The target is the bacterial flagellar protein FliJ.

Target sequence: MNKLGTIGKILQIKEWREEEIEVEVRKLRDAVSAHESRIGSLESAYLDTLDSFNRKQGDGSLRPNEMGIYYSYFYHLQKEMDAMKADLARILAALDIRQNDLVEAHKETRVVETLKDRRTRERAKEESQRERKEMDFLSSTKRRDR

Starting antibody Fv, numbered sequentially along each chain: VH: QVQLQESGPGLVKPSETLSLTCTVSGGLFNLNQLVLGWIRQPPGKGLEWIGSIDHRGSTNYNPSLKSRVTISVDTSKNQFSLKMNSMTAADTAVYYCARGIKLFTYGGGLLYTYAFQYWGQGTLVTVSS VL: QSALTQPPSVSGAPGQRVAISCTGSSAEIGRGKGVHWYQQLPRTAPKLLIYGSNRRPSGVPDRFSGSQSGTSASLVITGLQPEDEADYFCQSLDSSLNAEVFGTGTKVTVL

Predicted starting complex, target first:
């Protein structure tokens, strides 16, 4: 296998690795979005529950035993939000790592691309020189036969 | 119904300390997701966040005002207060107290932004000799 | 601390749609879902209209909506009503300072 063919295979491998990391990054970004959406829903439920409490207190319909029910639900929402925030923090840390891996993979791909481009230009230059020498030879040979 | 009412002097001399109290009536007070804040608005101008405090006494201040601002909470009275030293004419504003909810946001760590749902009517504080 | 940039005024006829932009740095608006909007009627305290960029508290009409993209957020009022004539302020956390920042304010005029 000549040097240009070997460089081409290495480039293909680097491009596959880069694409694999891109897929992982996209999956992590989707997970971040899903967790942010869930946290937002919990926050909305929390605010809605506060509004419900305020209405019942304001119109005098809040019973003493209902205070405990409201506090239990706030506690439940808070625990779930804390769990989701912890999981999101883990996902964001993983995303940061994979994004750095993607940057490094891209740099590696770019190095090989540059080498391939250089070698391609060298081959084209060599071939152009061979073609000119061949034309010179054919012109010289034709003249001699003559 | 959650109601907030600012109280304190409406006139302060230059270089003196402003002291305001906000009384929170109705609603829940001692929940981790709740925050109490002070926001001011110079006449005819926009809003400026001064700082916030939660029921455990944890504070967060506007960096431009931090050196002269103290916010404190008295949970036994359902009150929180603002003290602002070294008042100048530039501090003339309507001062609002407000109660908000902490919303999760991520900016390189676990951070919260505050959405202020319940506001007092505001009290005008004029700084004049 | 820099204020979030809003247009000084926007106007529309009753029934029309108006949009108010809120622009900041990536530290202020770059993460998304952290922009809050307030309506302030003359001589009254602000009223929370939108929180978390796109969520409405109970009691706010669905003709108010919010969105965020990049370092910009938008409040949209559809079916503009005369009572919507007010000042509107955005708010966001400046994550680099861990400080809440309000926008410069937008006067909505109903023609």
């Amino acid at each position: 296998m000549n040097k240009l063919g070997t460089i081409g295979k290495i480039l293909q491998i680097k491009e596959w690795r880069e694409e694999e990391i891109e897929v992982e990054v996209r999956k992590l970004r989707d997970a971040v979005s899903a967790h942010e959406s869930r946290i937002g829903s919990l926050e909305s439920a929390y605010l809605d529950t506060l509004d419900s409490f305020n209405r019942k207190q304001g119109d005098g319909s809040l019973r003493p035993n209902e205070m405990g029910i409201y506090y239990s639900y706030f506690y439940h929402l808070q625990k779930e939000m804390d769990a989701m925030k912890a999981d999101l923090a883990r996902i964001l840390a993983a995303l940061d790592i994979r994004q750095n891996d993607l940057v490094e993979a891209h740099k590696e791909t770019r190095v090989v691309e540059t080498l391939k481009d250089r070698r391609t230009r060298e081959r084209a230059k060599e071939e152009s020189q061979r073609e000119r020498k061949e034309m010179d030879f054919l012109s010289s040979t034709k003249r001699r036969d003559r | 119904q959650v109601q907030l009412q600012e109280s304190g002097p409406g006139l302060v001399k230059p270089s003196e300390t402003l002291s305001l109290t906000c009384t929170v009536s109705g609603g829940l007070f001692n929940l981790n997701q709740l925050v109490l804040g002070w926001i001011r608005q110079p006449p005819g101008k926009g809003l400026e966040w001064i700082g916030s405090i939660d029921h455990r006494g944890s504070t967060n201040y506007n960096p431009s005002l931090k050196s002269r601002v103290t916010i404190s909470v008295d949970t036994s009275k359902n009150q929180f207060s603002l003290k602002m030293n070294s008042m100048t004419a530039a501090d003339t504003a309507v001062y609002y107290c407000a109660r908000g909810i902490k919303l999760f946001t991520y900016g390189g760590g676990l951070l919260y932004t505050y959405a202020f749902q319940y506001w007092g009517q505001g009290t005008l504080v004029t700084v004049s000799s | 601390q820099s204020a979030l940039t809003q247009p000084p005024s926007v106007s529309g006829a009753p029934g029309q749609r108006v949009a108010i932009s809120c622009t900041g740095s990536s530290a202020e608006i770059g993460r998304g879902k952290g922009v809050h909007w307030y309506q302030q009627l003359p001589r009254t305290a602000p009223k929370l209209l939108i929180y978390g960029s796109n969520r409405r508290p109970s009691g706010v009409p669905d003709r108010f909506s919010g969105s965020q993209s990049g370092t910009s957020a938008s409040l949209v009022i559809t079916g503009l009503q005369p009572e919507d004539e007010a000042d509107y302020f955005c708010q966001s956390l400046d994550s680099s300072l861990n400080a809440e920042v309000f926008g410069t304010g937008t006067k909505v005029t109903v023609l």

Nothing here is measured: all structures and effects on binding are model predictions.

The first design carries heavy-chain Q33T in CDR-H1, where glutamine rests against target Y46, Q78 and M81 and hydrogen-bonds to Q78. With this mutation, predicted affinity falls, and the starting sequence remains the parent. Threonine contacts and hydrogen-bonds to Y46 alone, while heavy-chain L31 leaves target Y71. A short side chain that branches near the backbone may fit poorly here.

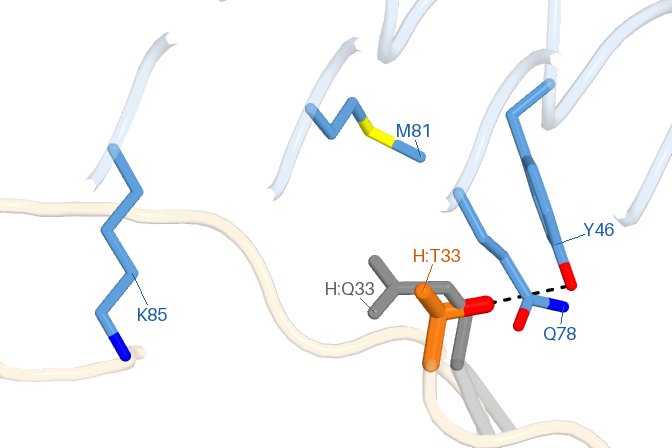
Heavy-chain Q33T near target Y46, Q78, M81 and K85, with the old side chain gray, the new one orange and target residues blue. The close-ups each come from a single predicted structure, whose polar contacts are dashed; some don't hold up in repeat predictions, and the text doesn't count them.

Heavy-chain N32P and L111R come next. N32, in CDR-H1, grazes target Q78, and L111, in CDR-H3, has no stable contact. The pair is predicted to enhance affinity and becomes the parent sequence. P32 settles against Q78, R111 makes no lasting contact, and heavy-chain Y106 gains target L88, although heavy-chain G27 loses its backbone hydrogen bond to target Q57. Proline may stiffen the loop, but neither mutation can be credited separately.

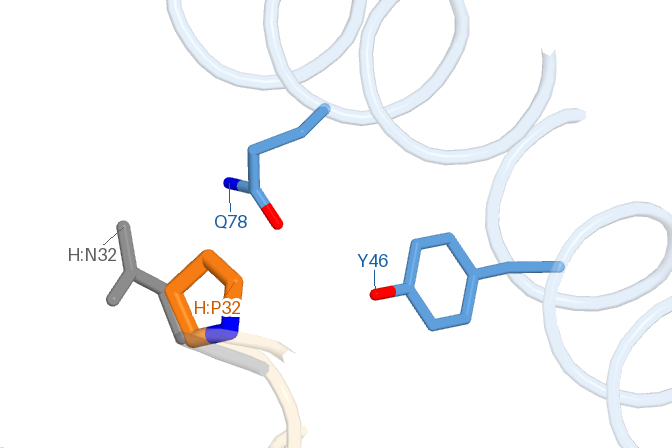
Heavy-chain N32P with target Y46 and Q78.

Light-chain G34Y replaces a CDR-L1 glycine that has no regular contact with the target. The consequence for binding is a predicted gain, and the mutation joins the parent sequence. Tyrosine lies against target E36 and hydrogen-bonds to it, while heavy-chain Y106 reaches target V32. The ring and hydroxyl apparently outweigh the loss of a salt bridge between light-chain R31 and E36.

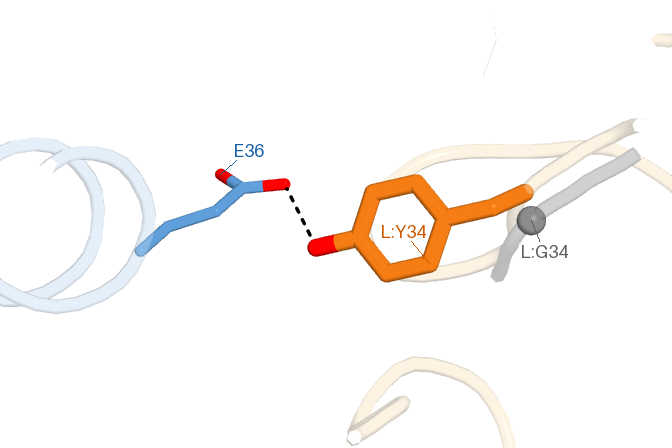
Light-chain G34Y with target E36.

Heavy-chain Q33T returns on this parent sequence, where glutamine still meets target Y46, Q78 and M81. The design gives a large predicted loss and is dropped. The antibody shifts, T33 touches only Y46, and heavy-chain L34, I101 and F104 lose target L50, Y46 and L88, respectively. Threonine here seems to disturb the seating of both CDR-H1 and CDR-H3.

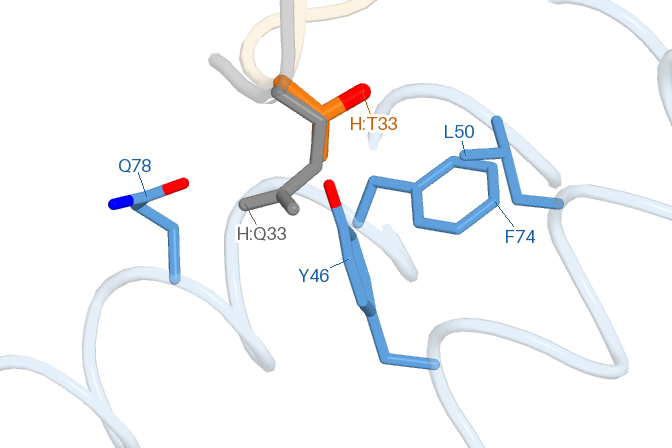
Heavy-chain Q33T near target Y46, L50, F74 and Q78, with the old binder overlaid on the new pose.

The next design combines heavy-chain L34G, at a CDR-H1 leucine touching target L50, with light-chain Y34K, at the tyrosine bonded to target E36. It is computed to be strongly destabilizing for binding and is discarded. Glycine loses L50, lysine forms a salt bridge with target E43 instead of meeting E36, and heavy-chain Y106 loses target V32 and its hydrogen bond to E36. The new charge pair probably cannot repay the lost packing, though either mutation could be responsible.

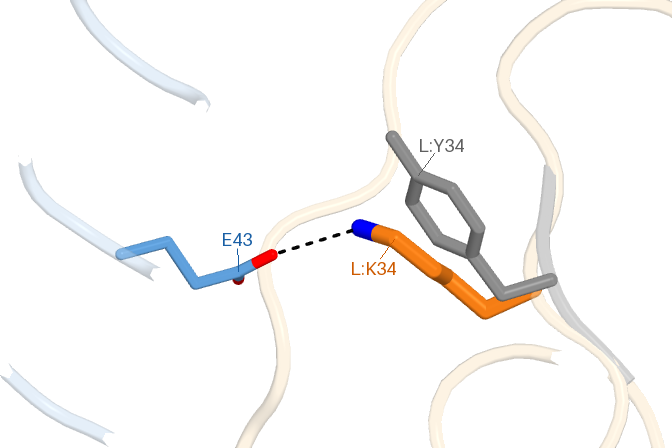
Light-chain Y34K and target E43, with the old binder overlaid on the new pose.

Heavy-chain F104R and L110V both alter CDR-H3. F104 sits against target I39, K85 and L88, with its backbone hydrogen-bonded to E43, and L110 touches target A89. With both in place, predicted affinity falls sharply, so the parent sequence stays. The model cannot place the antibody reliably, leaving no new contacts to interpret. Arginine would bring positive charge to a largely nonpolar patch beside K85, a plausible cause, but the shorter valine may also contribute.

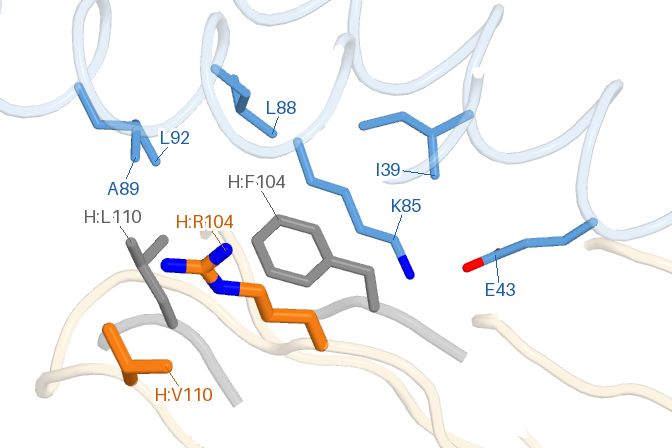
Heavy-chain F104R and L110V with target I39, E43, K85, L88, A89 and L92.

Heavy-chain R99K and Y118I change opposite ends of CDR-H3. R99 brushes target L50 and N54, and Y118 hydrogen-bonds to target D51. Relative to the parent sequence, the pair is predicted to reduce affinity greatly and is rejected. Neither new residue holds a contact, the pose moves, and heavy-chain Q33 loses its bond to target Q78. Altering both ends together may change how the loop is supported.

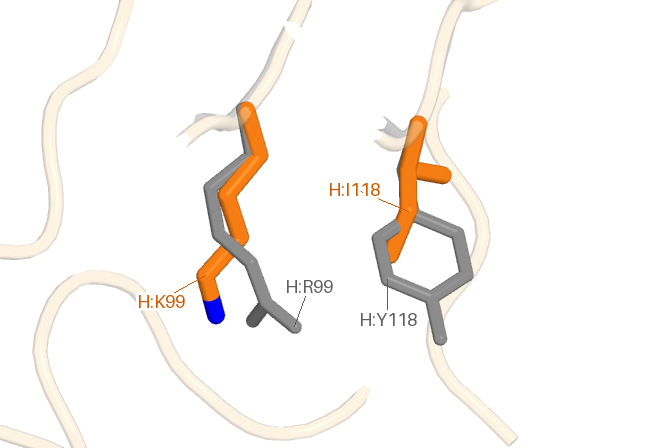
Heavy-chain Y118I and R99K, with the old binder overlaid on the new pose and no target residue near enough to draw.

Heavy-chain Q33N and Y118Q replace the residues hydrogen-bonded to target Q78 and D51, respectively. The model finds essentially no difference in binding, and the parent sequence is retained. N33 keeps only target Y46, Q118 skims target N54, and light-chain P57 gains target L47. Both hydrogen bonds therefore look dispensable in this combination, suggesting that threonine's trouble at position 33 involves its branched shape as well as its reach.

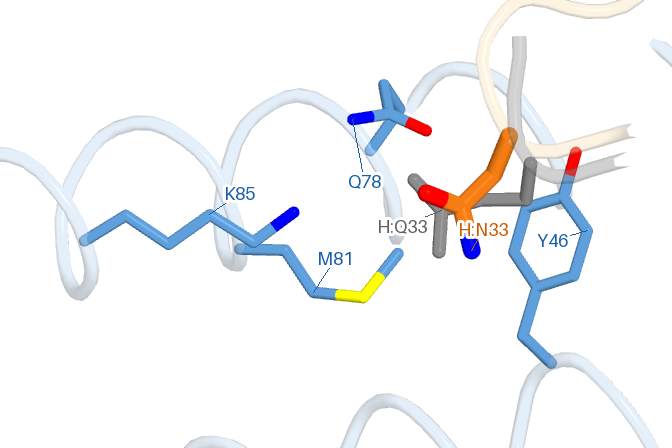
Heavy-chain Q33N with target Y46, Q78, M81 and K85.

Heavy-chain K102S is paired with light-chain R55K. K102, in CDR-H3, lightly touches target E43. R55, in CDR-L2, lies on target G40, hydrogen-bonds to its backbone and forms a salt bridge with E43. The result is a predicted loss, and neither is kept. S102 has no stable contact, K55 retains only the packing on G40, and heavy-chain F104 leaves target L88. Weakening both approaches to E43 at once may be the cost.

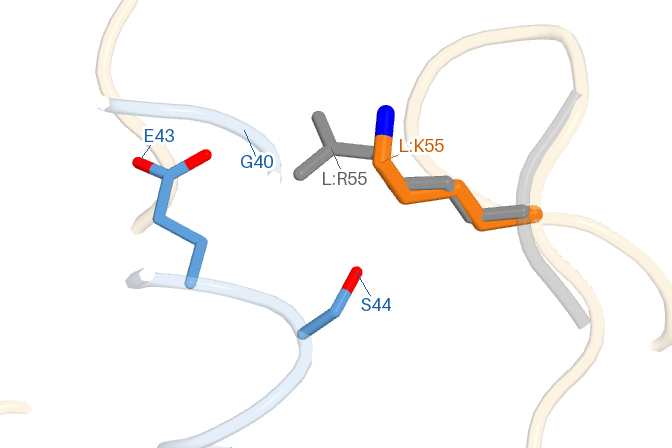
Light-chain R55K with target G40, E43 and S44.

Heavy-chain P32L replaces the proline, which in the current parent sequence only grazes target Q78. It is modelled as neutral for binding, so proline stays. Leucine makes the same marginal contact, and heavy-chain G27 regains its backbone bond to target Q57. Proline's rigidity thus seems unnecessary.

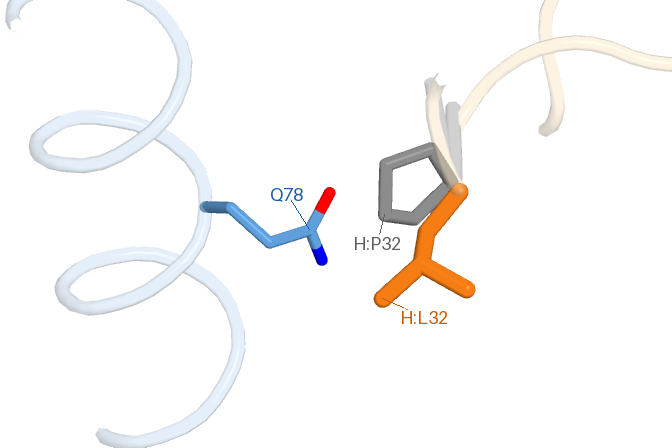
Heavy-chain P32L with target Q78.

Heavy-chain I101S and Y112F fall in CDR-H3, where I101 contacts target Y46 and L47 and Y112 hydrogen-bonds to target K85. When both enter the binder, predicted affinity drops, and they are set aside. Serine keeps only L47, phenylalanine just brushes K85, and heavy-chain Q117 loses its bond to target D51. Less nonpolar bulk and a missing hydroxyl are both plausible causes.

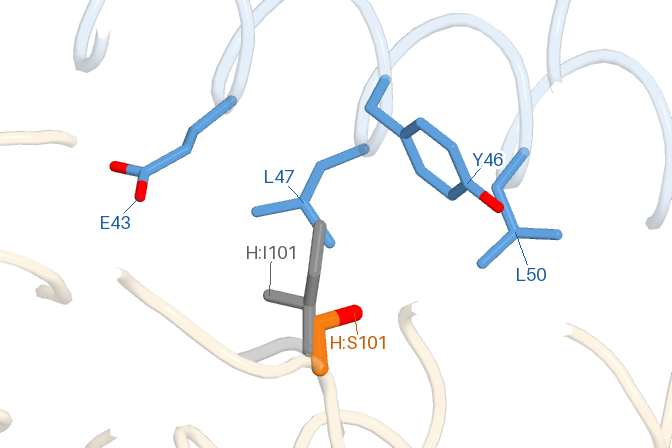
Heavy-chain I101S with target E43, Y46, L47 and L50.

Heavy-chain L31R and Y118K replace a CDR-H1 leucine resting on target Y71 and F74 and the tyrosine bonded to target D51. They are predicted to preserve affinity, and the parent sequence stands. R31 only skims target Y46, Y71 and F74, and K118 grazes N54 without pairing with D51. Heavy-chain L28 takes over target L50 from heavy-chain L34, perhaps reflecting an adaptable CDR-H1.

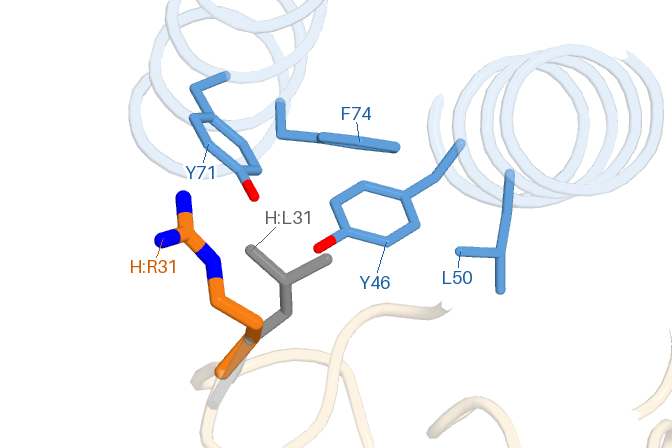
Heavy-chain L31R with target Y46, L50, Y71 and F74.

Heavy-chain Y118L and light-chain R55P replace the partner of target D51 and the arginine that engages target G40 and E43. Predicted binding is about the same, and neither is adopted. L118 and P55 make only glancing contact with target N54 and S44, respectively, while light-chain Y51 packs against S44. The contacts do not explain this tolerance, but the arginine appears replaceable, at least with heavy-chain K102 present.

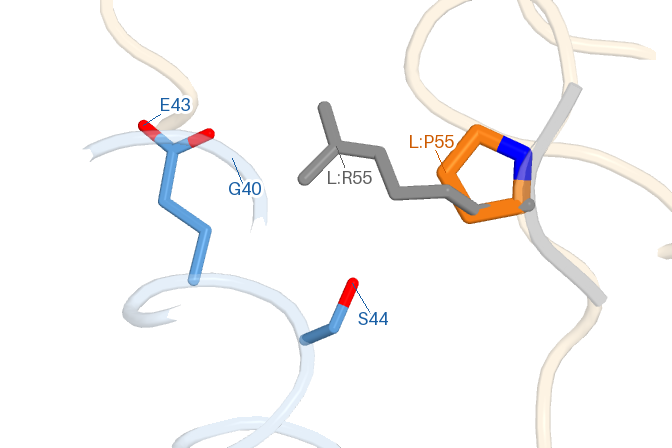
Light-chain R55P with target G40, E43 and S44.

Light-chain Y34R and S58T change the tyrosine on target E36 and a CDR-L2 serine at the fringe of target D48 and D51. The design shows a predicted loss and is not carried forward. T58 stays marginal. R34 forms a salt bridge with target E43, light-chain R55 loses its own, and heavy-chain Y106 leaves target V32. Like lysine, arginine seems drawn toward E43 and away from tyrosine's site, although neither is tested alone.

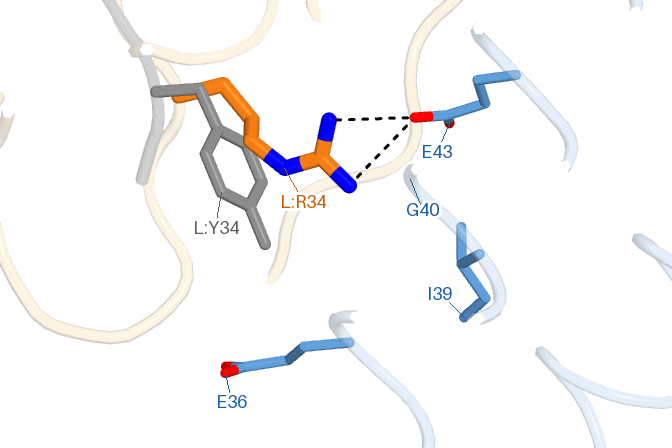
Light-chain Y34R with target E36, I39, G40 and E43.

Heavy-chain R99Q and L103I alter the arginine that brushes target L50 and N54 and a CDR-H3 leucine lying on target E43. The pair is computed to stabilize binding and becomes the parent sequence. Q99 has no lasting contact, and I103 stays on E43. Elsewhere, heavy-chain Y118 gains target L50 and a hydrogen bond to N54, and light-chain P57 meets target L47, while heavy-chain I101 leaves target Y46. The benefit may come indirectly through loop positioning, and cannot be assigned to either mutation.

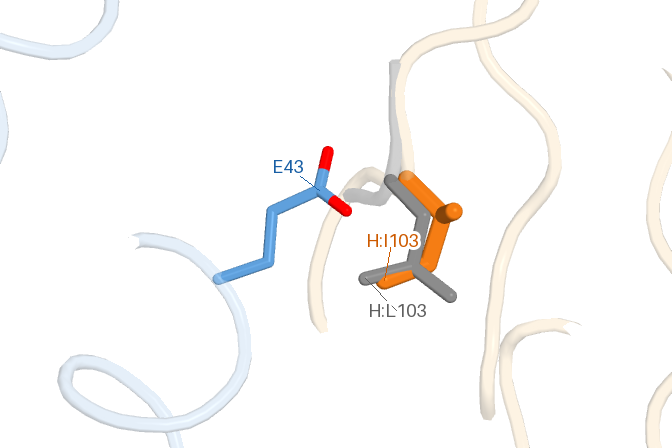
Heavy-chain L103I with target E43.

Heavy-chain G26L replaces a CDR-H1 glycine that just reaches target N54 and Q57. With this mutation, predicted affinity holds, and the parent sequence is unchanged. Leucine lies against both residues, but heavy-chain L28 loses target F74. Nonpolar contact with these polar side chains may merely offset that loss.

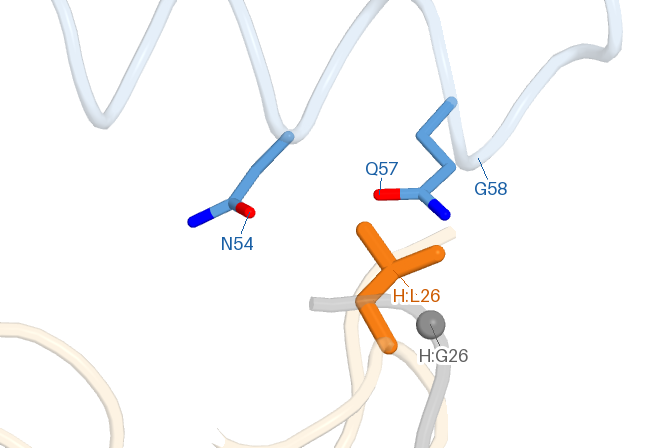
Heavy-chain G26L with target N54, Q57 and G58.

The best design carries heavy-chain N32P, R99Q, L103I and L111R and light-chain G34Y. It is predicted to bind far better than the start, with a confidently modelled interface.

Final sequence: VH: QVQLQESGPGLVKPSETLSLTCTVSGGLFNLPQLVLGWIRQPPGKGLEWIGSIDHRGSTNYNPSLKSRVTISVDTSKNQFSLKMNSMTAADTAVYYCAQGIKIFTYGGGLRYTYAFQYWGQGTLVTVSS VL: QSALTQPPSVSGAPGQRVAISCTGSSAEIGRGKYVHWYQQLPRTAPKLLIYGSNRRPSGVPDRFSGSQSGTSASLVITGLQPEDEADYFCQSLDSSLNAEVFGTGTKVTVL

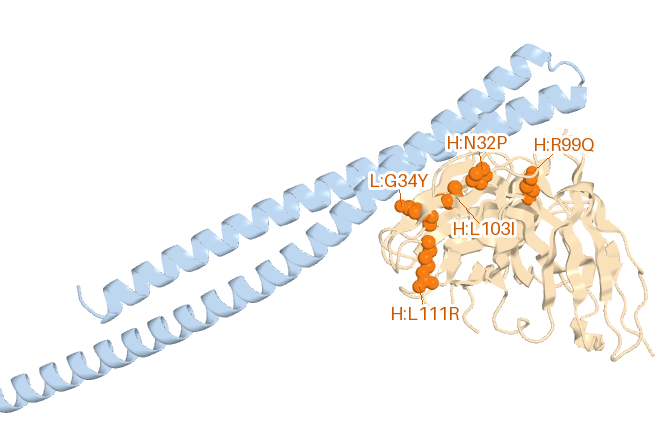
The whole final complex, with the target pale blue, the binder pale orange and side chains that differ from the start as orange spheres.

The predictions favor nonpolar and aromatic side chains laid along FliJ's helices, supported by hydrogen bonds. In the heavy chain, F104 covers target I39, K85 and L88, while Y106 spans target V32, E36, L88 and L92. Heavy-chain I101 on target L47, Y112 bonded to target K85, and L28 on target L50, F53, Y71 and F74 extend this surface. Heavy-chain position 33 favors an unbranched stem ending in an amide near target Y46. Light-chain position 34 favors tyrosine against target E36, the only gain traced to a single mutation.

Heavy-chain positions 26, 31, 32 and 118 and light-chain position 55 tolerate some substitutions, mostly tested in pairs. The predictions argue most directly against threonine at heavy-chain 33. On the evidence of paired mutations, they also disfavor charge at heavy-chain 104, stripping heavy-chain 34 or 101 of nonpolar bulk, combining heavy-chain R99K with Y118I, and trading light-chain Y34 for a basic residue, even when it forms a new salt bridge.